# Fitting a helical minibinder to the strands of THEM4

A greasy patch hemmed in by charges poses a chemical problem: a binder must cover the nonpolar side chains without stranding the charged ones away from water. This site on acyl-coenzyme A thioesterase THEM4, from Carboxydothermus, is such a surface. Its strands display isoleucine, valine and aromatic rings among lysines and glutamates, and its loops add more positive charge.

Target sequence: MNEEEKSPNYCFACGKDNPYGLKLEFSYINDEAVAEFTARPEHQGYNGVMHGGLIATLLDEAMAQWLSFNGVRAVTAEMSIKFKKPVPIGVPLTVKGKMIYKKRKIYEMEGYVFGPEEQILAFAVAKFWQTEGEK

Starting binder, 93 residues: GDFFDGLSEDDREFFEQLEEAFAKGDYKQVARMIFVYLLPNDEKERQEKARRVLDELKEMLADGGPEFFKEFRDLLKKNPDEAVDIYLDYIRQ

A model of the two together, with the target as the first chain:
């Protein structure tokens, strides 16, 4: 089996077939990709706090899902993340992604991880590079 | 001459869309566009882009505008990391 035949359902972030994946389920609401997520103990970095790399995965997937909902195939070119507050294990989070601006094949994206009462725990801006979808 | 005459095609597209958002009164979108335009860039490129944004804000605010953008002009002289909290506070109001 080559990479071109690999199922997208193996995605660590949203794939349903990945037994160790996060299985994020996004909806498209008010021009944003939105998912709810509660981190489990196996997602921790330091005791009780979600690993920074997994927080990055939440942000990247939210922005990618916005693009997918809008029919754009793209890859992450660069991402800048601000870790504002610790993301605790066991606390309901809201993860959001949206487009800010597009120029040619570059999509400028924004992502958020919200804790309770819409407290911003993490924030990212990113450039995604469109790989196809010209028509 | 015209502000757009010295710009690349990509920068021209950015500023045209920025002016359109401002004219619609979508000031949070204006703030978001400026923020992603300046980030992430190396220091030299960021300062060059900040200068262009300051020139555009001067023209857009000539007939008045939200007070935030007077403060935002001052913030563009600071390190972007120091501006993050103020930006986030504005877009979340």
């Amino acid at each position: 089996m080559n990479e071109e035949e690999k199922s997208p359902n193996y995605c660590f972030a949203c794939g349903k077939d990945n037994p160790y994946g996060l299985k994020l389920e996004f909806s498209y609401i008010n021009d944003e990709a939105v998912a709810e997520f509660t981190a489990r103990p196996e997602h921790q970095g330091y005791n009780g706090v979600m690993h920074g790399g997994l927080i990055a995965t939440l942000l990247d997937e939210a922005m990618a899902q916005w693009l997918s909902f809008n029919g754009v195939r793209a890859v992450t070119a660069e991402m800048s993340i601000k870790f504002k507050k610790p993301v605790p294990i066991g606390v309901p989070l809201t993860v959001k992604g949206k487009m800010i601006y597009k120029k040619r094949k570059i999509y400028e994206m924004e992502g958020y991880v919200f804790g309770p009462e819409e407290q911003i725990l993490a924030f990212a801006v990113a450039k995604f590079w469109q790989t196809e979808g010209e028509k | 001459g015209d502000f757009f005459d010295g710009l690349s095609e990509d920068d021209r597209e950015f500023f045209e869309q920025l002016e359109e958002a401002f004219a619609k009164g979508d000031y949070k979108q204006v703030a978001r566009m400026i923020f992603v335009y300046l980030l992430p860039n190396d220091e030299k490129e960021r300062q060059e882009k900040a200068r262009r944004v300051l020139d555009e804000l001067k023209e857009m605010l000539a007939d008045g505008g939200p007070e935030f953008f007077k403060e935002f002009r001052d913030l563009l002289k600071k390190n972007p990391d120091e501006a993050v909290d103020i930006y986030l506070d504005y877009i979340r109001q």

All structures and changes in binding here are computed, not measured. Each round alters the reference, meaning the best design so far, and every replacement is in the binder.

## Round 1

What do Asp10 to Glu, Gln29 to Gly and Asp81 to Gln do to affinity for the target?

Prediction: They lower it sharply.

In the reference, Asp10 and Asp81 form salt bridges with target Arg104 and Lys82, and Gln29 hydrogen-bonds to the backbone of target Ile100. The variant has no reliable placement. Losing a charge and putting flexible glycine in helix 2 may both contribute.

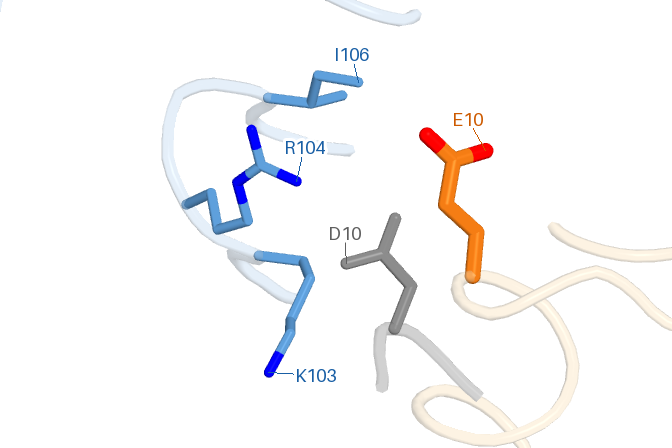
Asp10 to Glu near target Lys103, Arg104 and Ile106, with the old side chain gray, the new one orange and target residues blue. In every panel, a dashed line is a polar contact in that particular model; the text counts only contacts that most of the models share.

## Round 2

Were the binder to carry Arg32 to Met, Phe35 to Val and Tyr87 to Asn, how would it fare?

Prediction: Likely far worse than the reference.

Arg32 and Phe35 originally rest on target Ile100 and Phe123, while Tyr87 hydrogen-bonds to target Glu110. No trustworthy complex emerges afterward. Valine and asparagine may be too short to reach the rings' partners.

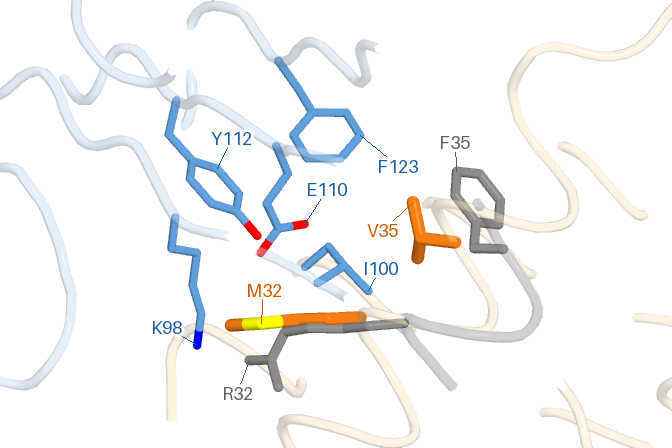
Arg32 to Met and Phe35 to Val, with target Lys98, Ile100, Glu110, Tyr112 and Phe123.

## Round 3

How would Phe14 to Leu, Gln29 to Arg and Arg92 to Met change the interaction?

Prediction: They would greatly weaken it.

Phe14 lies against target Tyr101, Gln29 bonds to the target backbone, and Arg92 covers target Phe114 and Ile120 while pairing with Glu118. The variant's position is too uncertain to show which disruption matters.

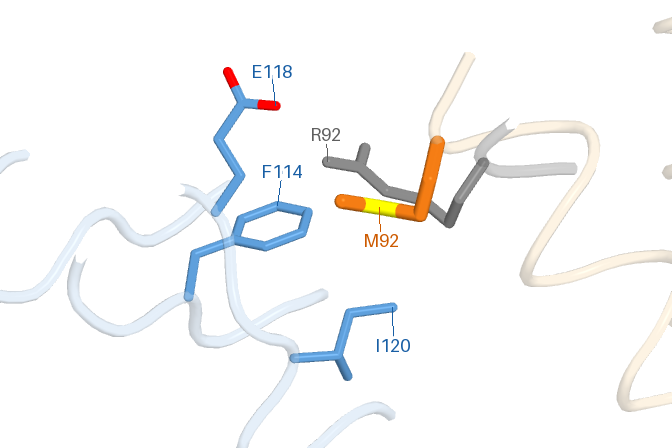
Arg92 to Met beside target Phe114, Glu118 and Ile120.

## Round 4

True or false: a variant with Leu39 to Phe and Glu59 to Arg would outperform the reference.

Prediction: True, it would bind better.

Leu39, in helix 2, has no lasting target contact, but phenylalanine reaches target Val125. Position 59 stays off the interface. The added nonpolar contact plausibly explains the gain, even though binder Arg92 loses target Phe114 and its salt bridge to Glu118. Both replacements enter the reference.

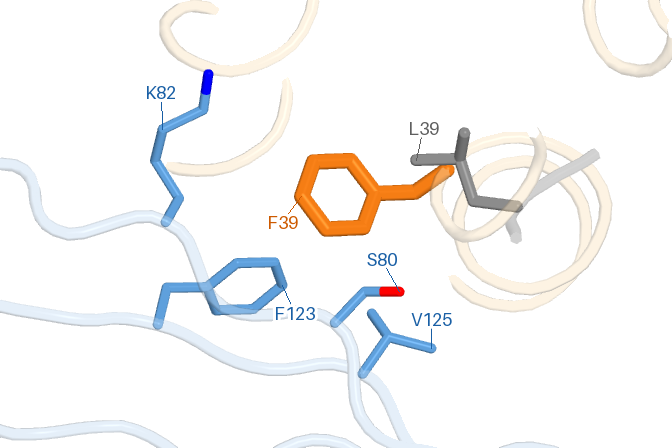
Leu39 to Phe near target Ser80, Lys82, Phe123 and Val125.

## Round 5

Do Arg32 to Glu, Phe35 to Tyr and Asp85 to Asn improve binding, or are they a liability?

Prediction: They are a liability.

Glu32 turns a repulsion with target Lys98 into a salt bridge, but now sits near the like charge of target Glu110. Tyr35 keeps target Phe123 and loses Val125, while neutral Asn85 gives up the salt bridge to target Lys84. Binder Tyr87 also loses its hydrogen bond. One new charge pair apparently cannot cover these costs.

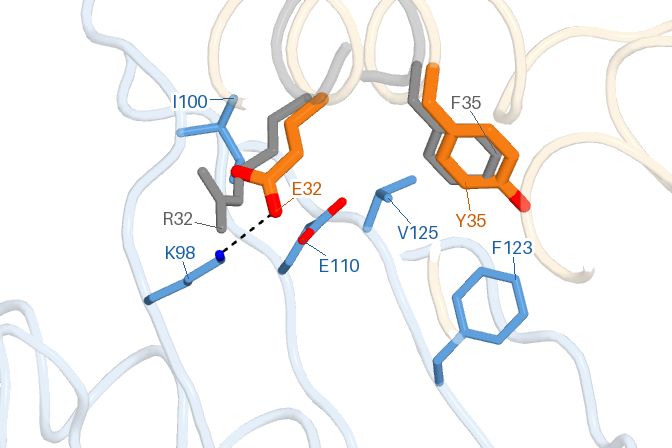
Arg32 to Glu and Phe35 to Tyr, with target Lys98, Ile100, Glu110, Phe123 and Val125.

## Round 6

What happens to affinity with Phe14 to Met and Phe35 to Lys?

Prediction: It falls steeply.

Met14 still touches target Tyr101 but loses a backbone hydrogen bond to it. Lys35 bonds with target Glu110 and Tyr112, abandoning Phe123 and Val125, and binder Arg32 leaves target Ile100. Polar bonds seem a poor trade for nonpolar cover, perhaps because those groups must shed water to pair.

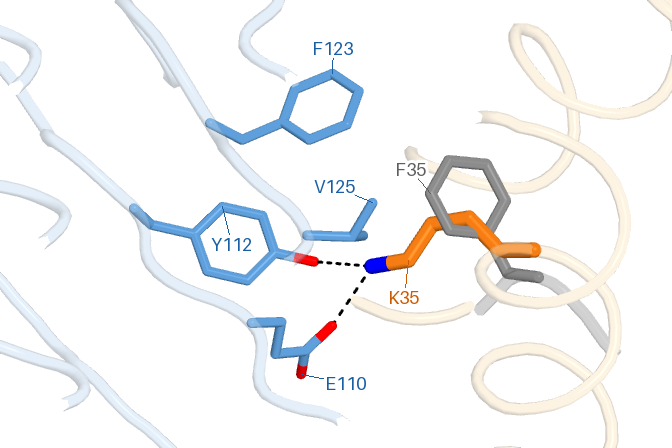
Phe35 to Lys among target Glu110, Tyr112, Phe123 and Val125.

## Round 7

How would a binder carrying Ala62 to Glu, Phe68 to Leu and Phe72 to Leu fare?

Prediction: Likely worse than the reference.

None of these positions holds a target contact before or after, and only binder Arg32's packing against target Lys98 disappears. The smaller side chains in helix 4 may support the binder's fold less well.

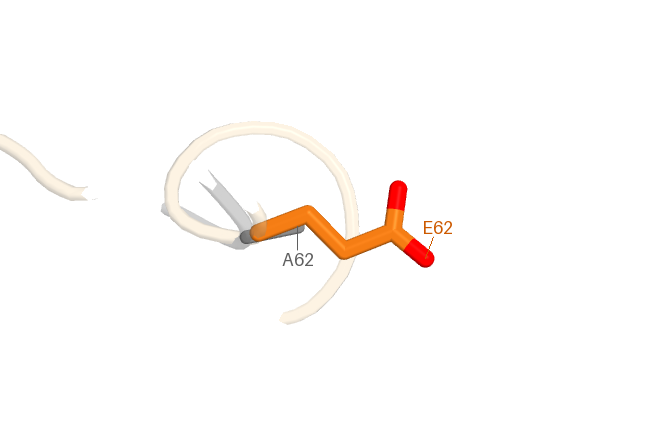
Ala62 to Glu, with no target residue close enough to draw.

## Round 8

How would Arg52 to Leu, Glu56 to Asn and Met60 to Phe alter the interaction?

Prediction: They would strengthen it.

All three lie in helix 3, off the interface. Elsewhere, binder Gln17 trades packing on target Tyr101 for a hydrogen bond to the Lys102 backbone. Binder Val36 and Val84 gain target Tyr101 and Lys82, while other contacts fade. Any benefit is presumably indirect. All three replacements are kept.

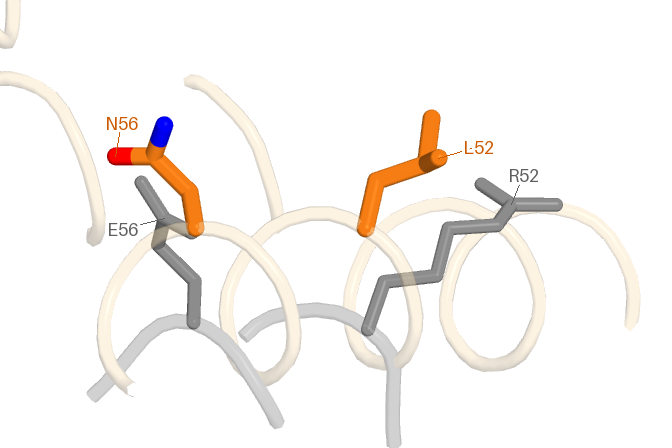
Arg52 to Leu and Glu56 to Asn, with no target residue near enough to show.

## Round 9

True or false: Val36 to Ile, Asp85 to Gly and Arg92 to Leu would together beat the reference.

Prediction: False, they would fall far short.

Ile36 keeps target Ile100, Tyr101 and Val125 but exchanges Glu110 for Glu108. Gly85 forfeits the salt bridge to target Lys84 and may loosen helix 5. Leu92 swaps target Phe114 for Tyr112 and cannot make arginine's hydrogen bond to the target Glu118 backbone. The damage could be cumulative.

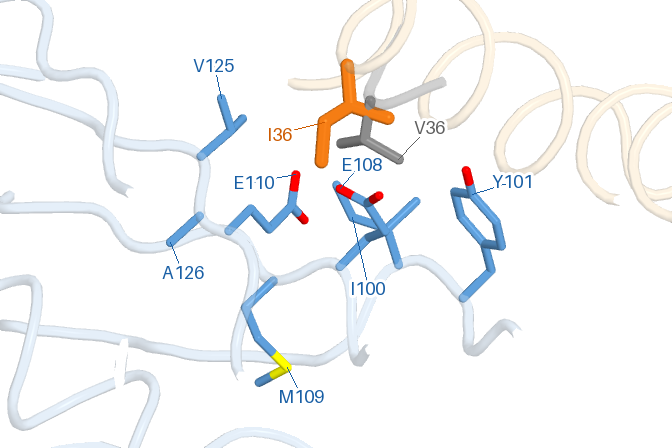
Val36 to Ile, with target Ile100, Tyr101, Glu108, Glu110 and Val125 among the residues drawn.

## Round 10

Are Glu13 to Asp and Phe14 to Met a help or a liability?

Prediction: They are a severe liability.

In the reference, Glu13 lies along target Arg104 and hydrogen-bonds to its backbone, while Phe14 meets target Tyr101. The variant finds no dependable pose. A shorter acid and the loss of a flat ring may together unseat helix 1.

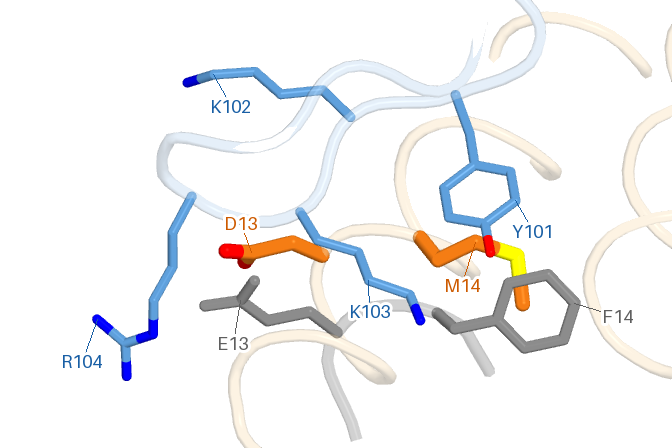
Glu13 to Asp and Phe14 to Met beside target Tyr101, Lys102, Lys103 and Arg104.

## Round 11

What do Val84 to Asp and Arg92 to Lys do to affinity?

Prediction: They lower it.

Binder Asp84 gains a salt bridge with target Lys84 and keeps Phe123, but loses valine's packing on Lys82. Lys92 only grazes target Glu118, giving up Phe114, Ile120 and the backbone hydrogen bond. Charge alone seems unable to stand in for arginine's broad, flat tip.

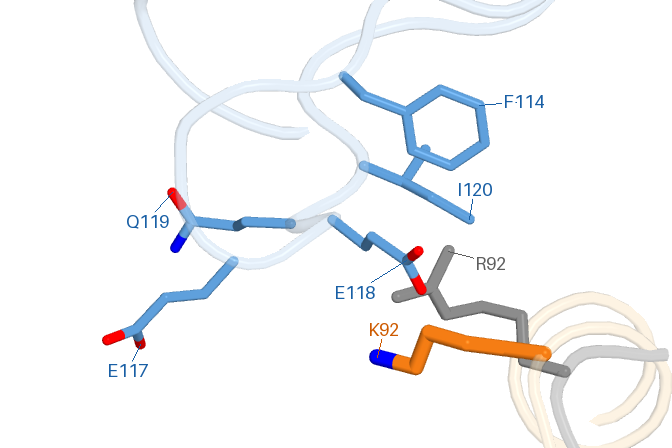
Arg92 to Lys near target Phe114, Glu118 and Ile120.

## Round 12

Were the binder to carry Glu9 to Arg and Tyr87 to Phe, how would it compare?

Prediction: Likely much worse than the reference.

Position 9 goes from a salt bridge with target Arg104 to facing it with a like charge. Without a hydroxyl, Phe87 cannot hydrogen-bond to target Glu110, and its packing on Glu110 and Phe123 goes too. Either replacement could account for the drop.

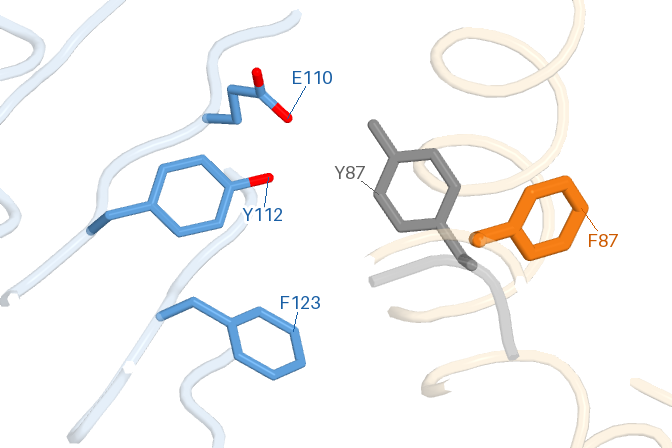
Tyr87 to Phe with target Glu110, Tyr112 and Phe123.

## Round 13

How would Arg73 to Val and Val84 to Phe change the interaction?

Prediction: They would strengthen it.

Position 73 stays clear of the target. Binder Phe84 keeps valine's contacts with target Lys82 and Phe123 and adds Lys84, although binder Leu88 loses Phe123. Lysine's long hydrocarbon stem can support a ring, which may explain the gain. The pair joins the reference.

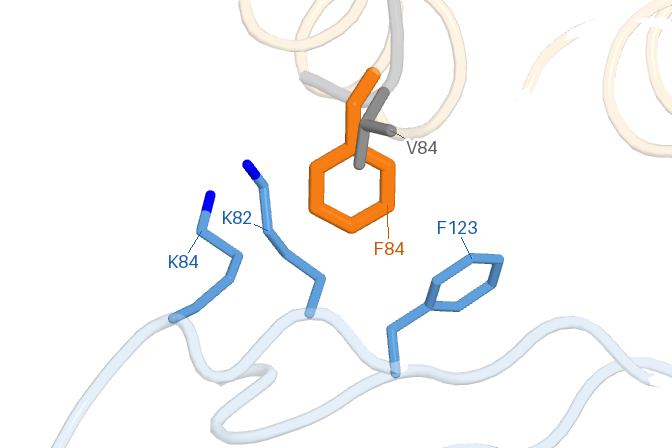
Binder Val84 to Phe among target Lys82, Lys84 and Phe123.

## Round 14

True or false: a variant with Val36 to Phe and Phe84 to Leu would outperform the reference.

Prediction: False, it would underperform by a wide margin.

Phe36 reaches target Glu108, Ala126 and Lys127 but leaves Tyr101 and Glu110. Its binder neighbors Arg32 and Phe35 lose target Ile100 and Val125, suggesting that the bulk displaces helix 2. Binder Leu84 also loses target Lys84. New salt bridges to target Arg104 do not compensate.

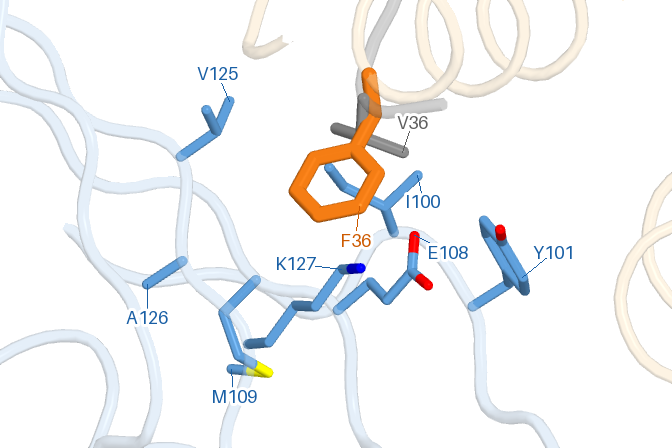
Val36 to Phe, with target Ile100, Tyr101, Glu108, Val125 and Lys127 among the residues drawn.

## Round 15

Do Gly65 to Ala and Asp89 to Glu improve binding, or are they a liability?

Prediction: They improve it.

Neither position, in a loop and helix 5 respectively, contacts the target steadily. Binder Asp10 and Glu13 gain salt bridges with target Arg104, and binder Lys49 escapes a repulsion with target Lys127, while binder Asp81 and Phe84 lose target Lys82. A stiffer loop or steadier helix might be responsible, but the contacts do not settle it. Both replacements carry forward.

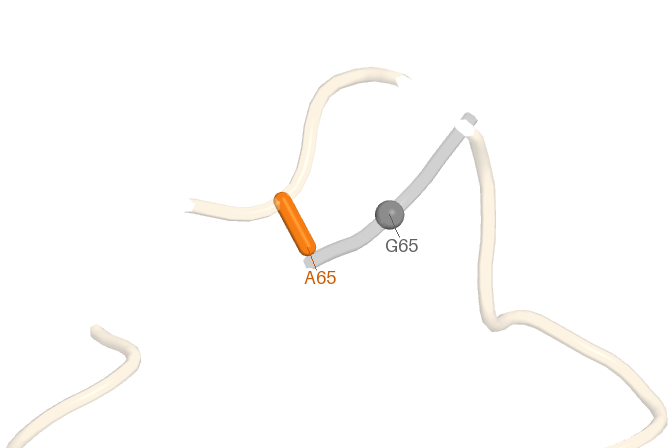
Gly65 to Ala, with the old binder laid onto the new pose and no target residue close enough to draw.

## Round 16

What do Glu13 to Asp and Leu88 to Ile do to affinity?

Prediction: They lower it.

Asp13 only brushes target Lys103 and Arg104, losing glutamate's packing and its salt bridge to Arg104. Ile88 retains leucine's contacts with target Tyr112, Ile120 and Phe123. The shortened acid is the likelier cause, consistent with round 10, though it is never tried alone.

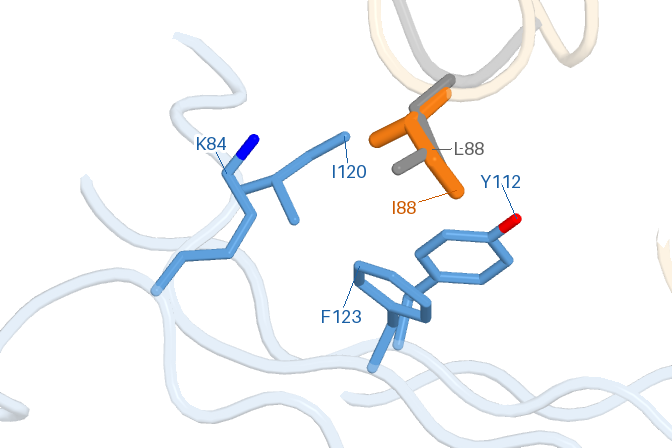
Leu88 to Ile near target Lys84, Tyr112, Ile120 and Phe123.

## What the target wants

The best design is the reference from round 15, which also carries the replacements of rounds 4, 8 and 13. It is predicted to bind far better than the start, with a confidently modelled interface.

Final sequence: GDFFDGLSEDDREFFEQLEEAFAKGDYKQVARMIFVYLFPNDEKERQEKARLVLDNLKRFLADGAPEFFKEFVDLLKKNPDEAFDIYLEYIRQ

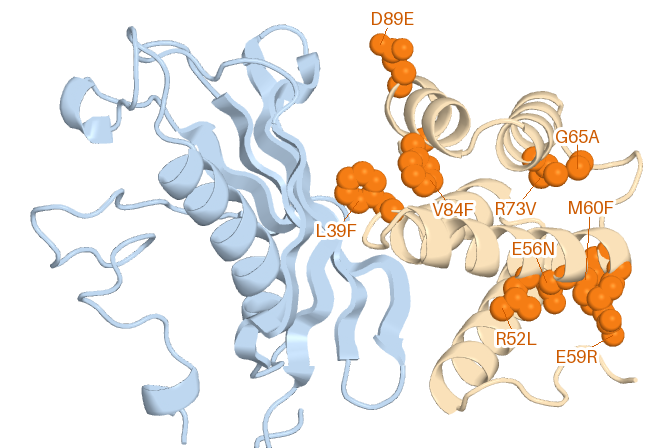
The whole final complex, with the target pale blue, the binder pale orange and side chains that differ from the start as orange spheres.

Because replacements always come in groups, each preference is an inference. The predictions favor nonpolar cover from helix 2: binder Phe35 and Phe39 over target Phe123 and Val125, and compact Val36 against target Ile100 and Tyr101. Binder Phe14 adds a ring against target Tyr101, and Leu88 covers target Tyr112, Ile120 and Phe123. Binder Phe84 arrives with a gain, but is not among the final model's steady contacts.

Among polar side chains, they favor acids at binder positions 9, 10 and 13, facing target Arg104, with glutamate's length at 13. Binder Gln17 and Gln29 bond to the target backbone, Tyr87 offers its hydroxyl to target Glu110, and Arg32 and Arg92 lay their long side chains on target Ile100 and on Phe114 and Ile120, respectively.

The predictions discourage trading nonpolar cover for salt bridges, enlarging position 36, putting glycine in the contacting helices, placing positive charge near target Arg104, and shrinking the binder's phenylalanines, even those away from the interface.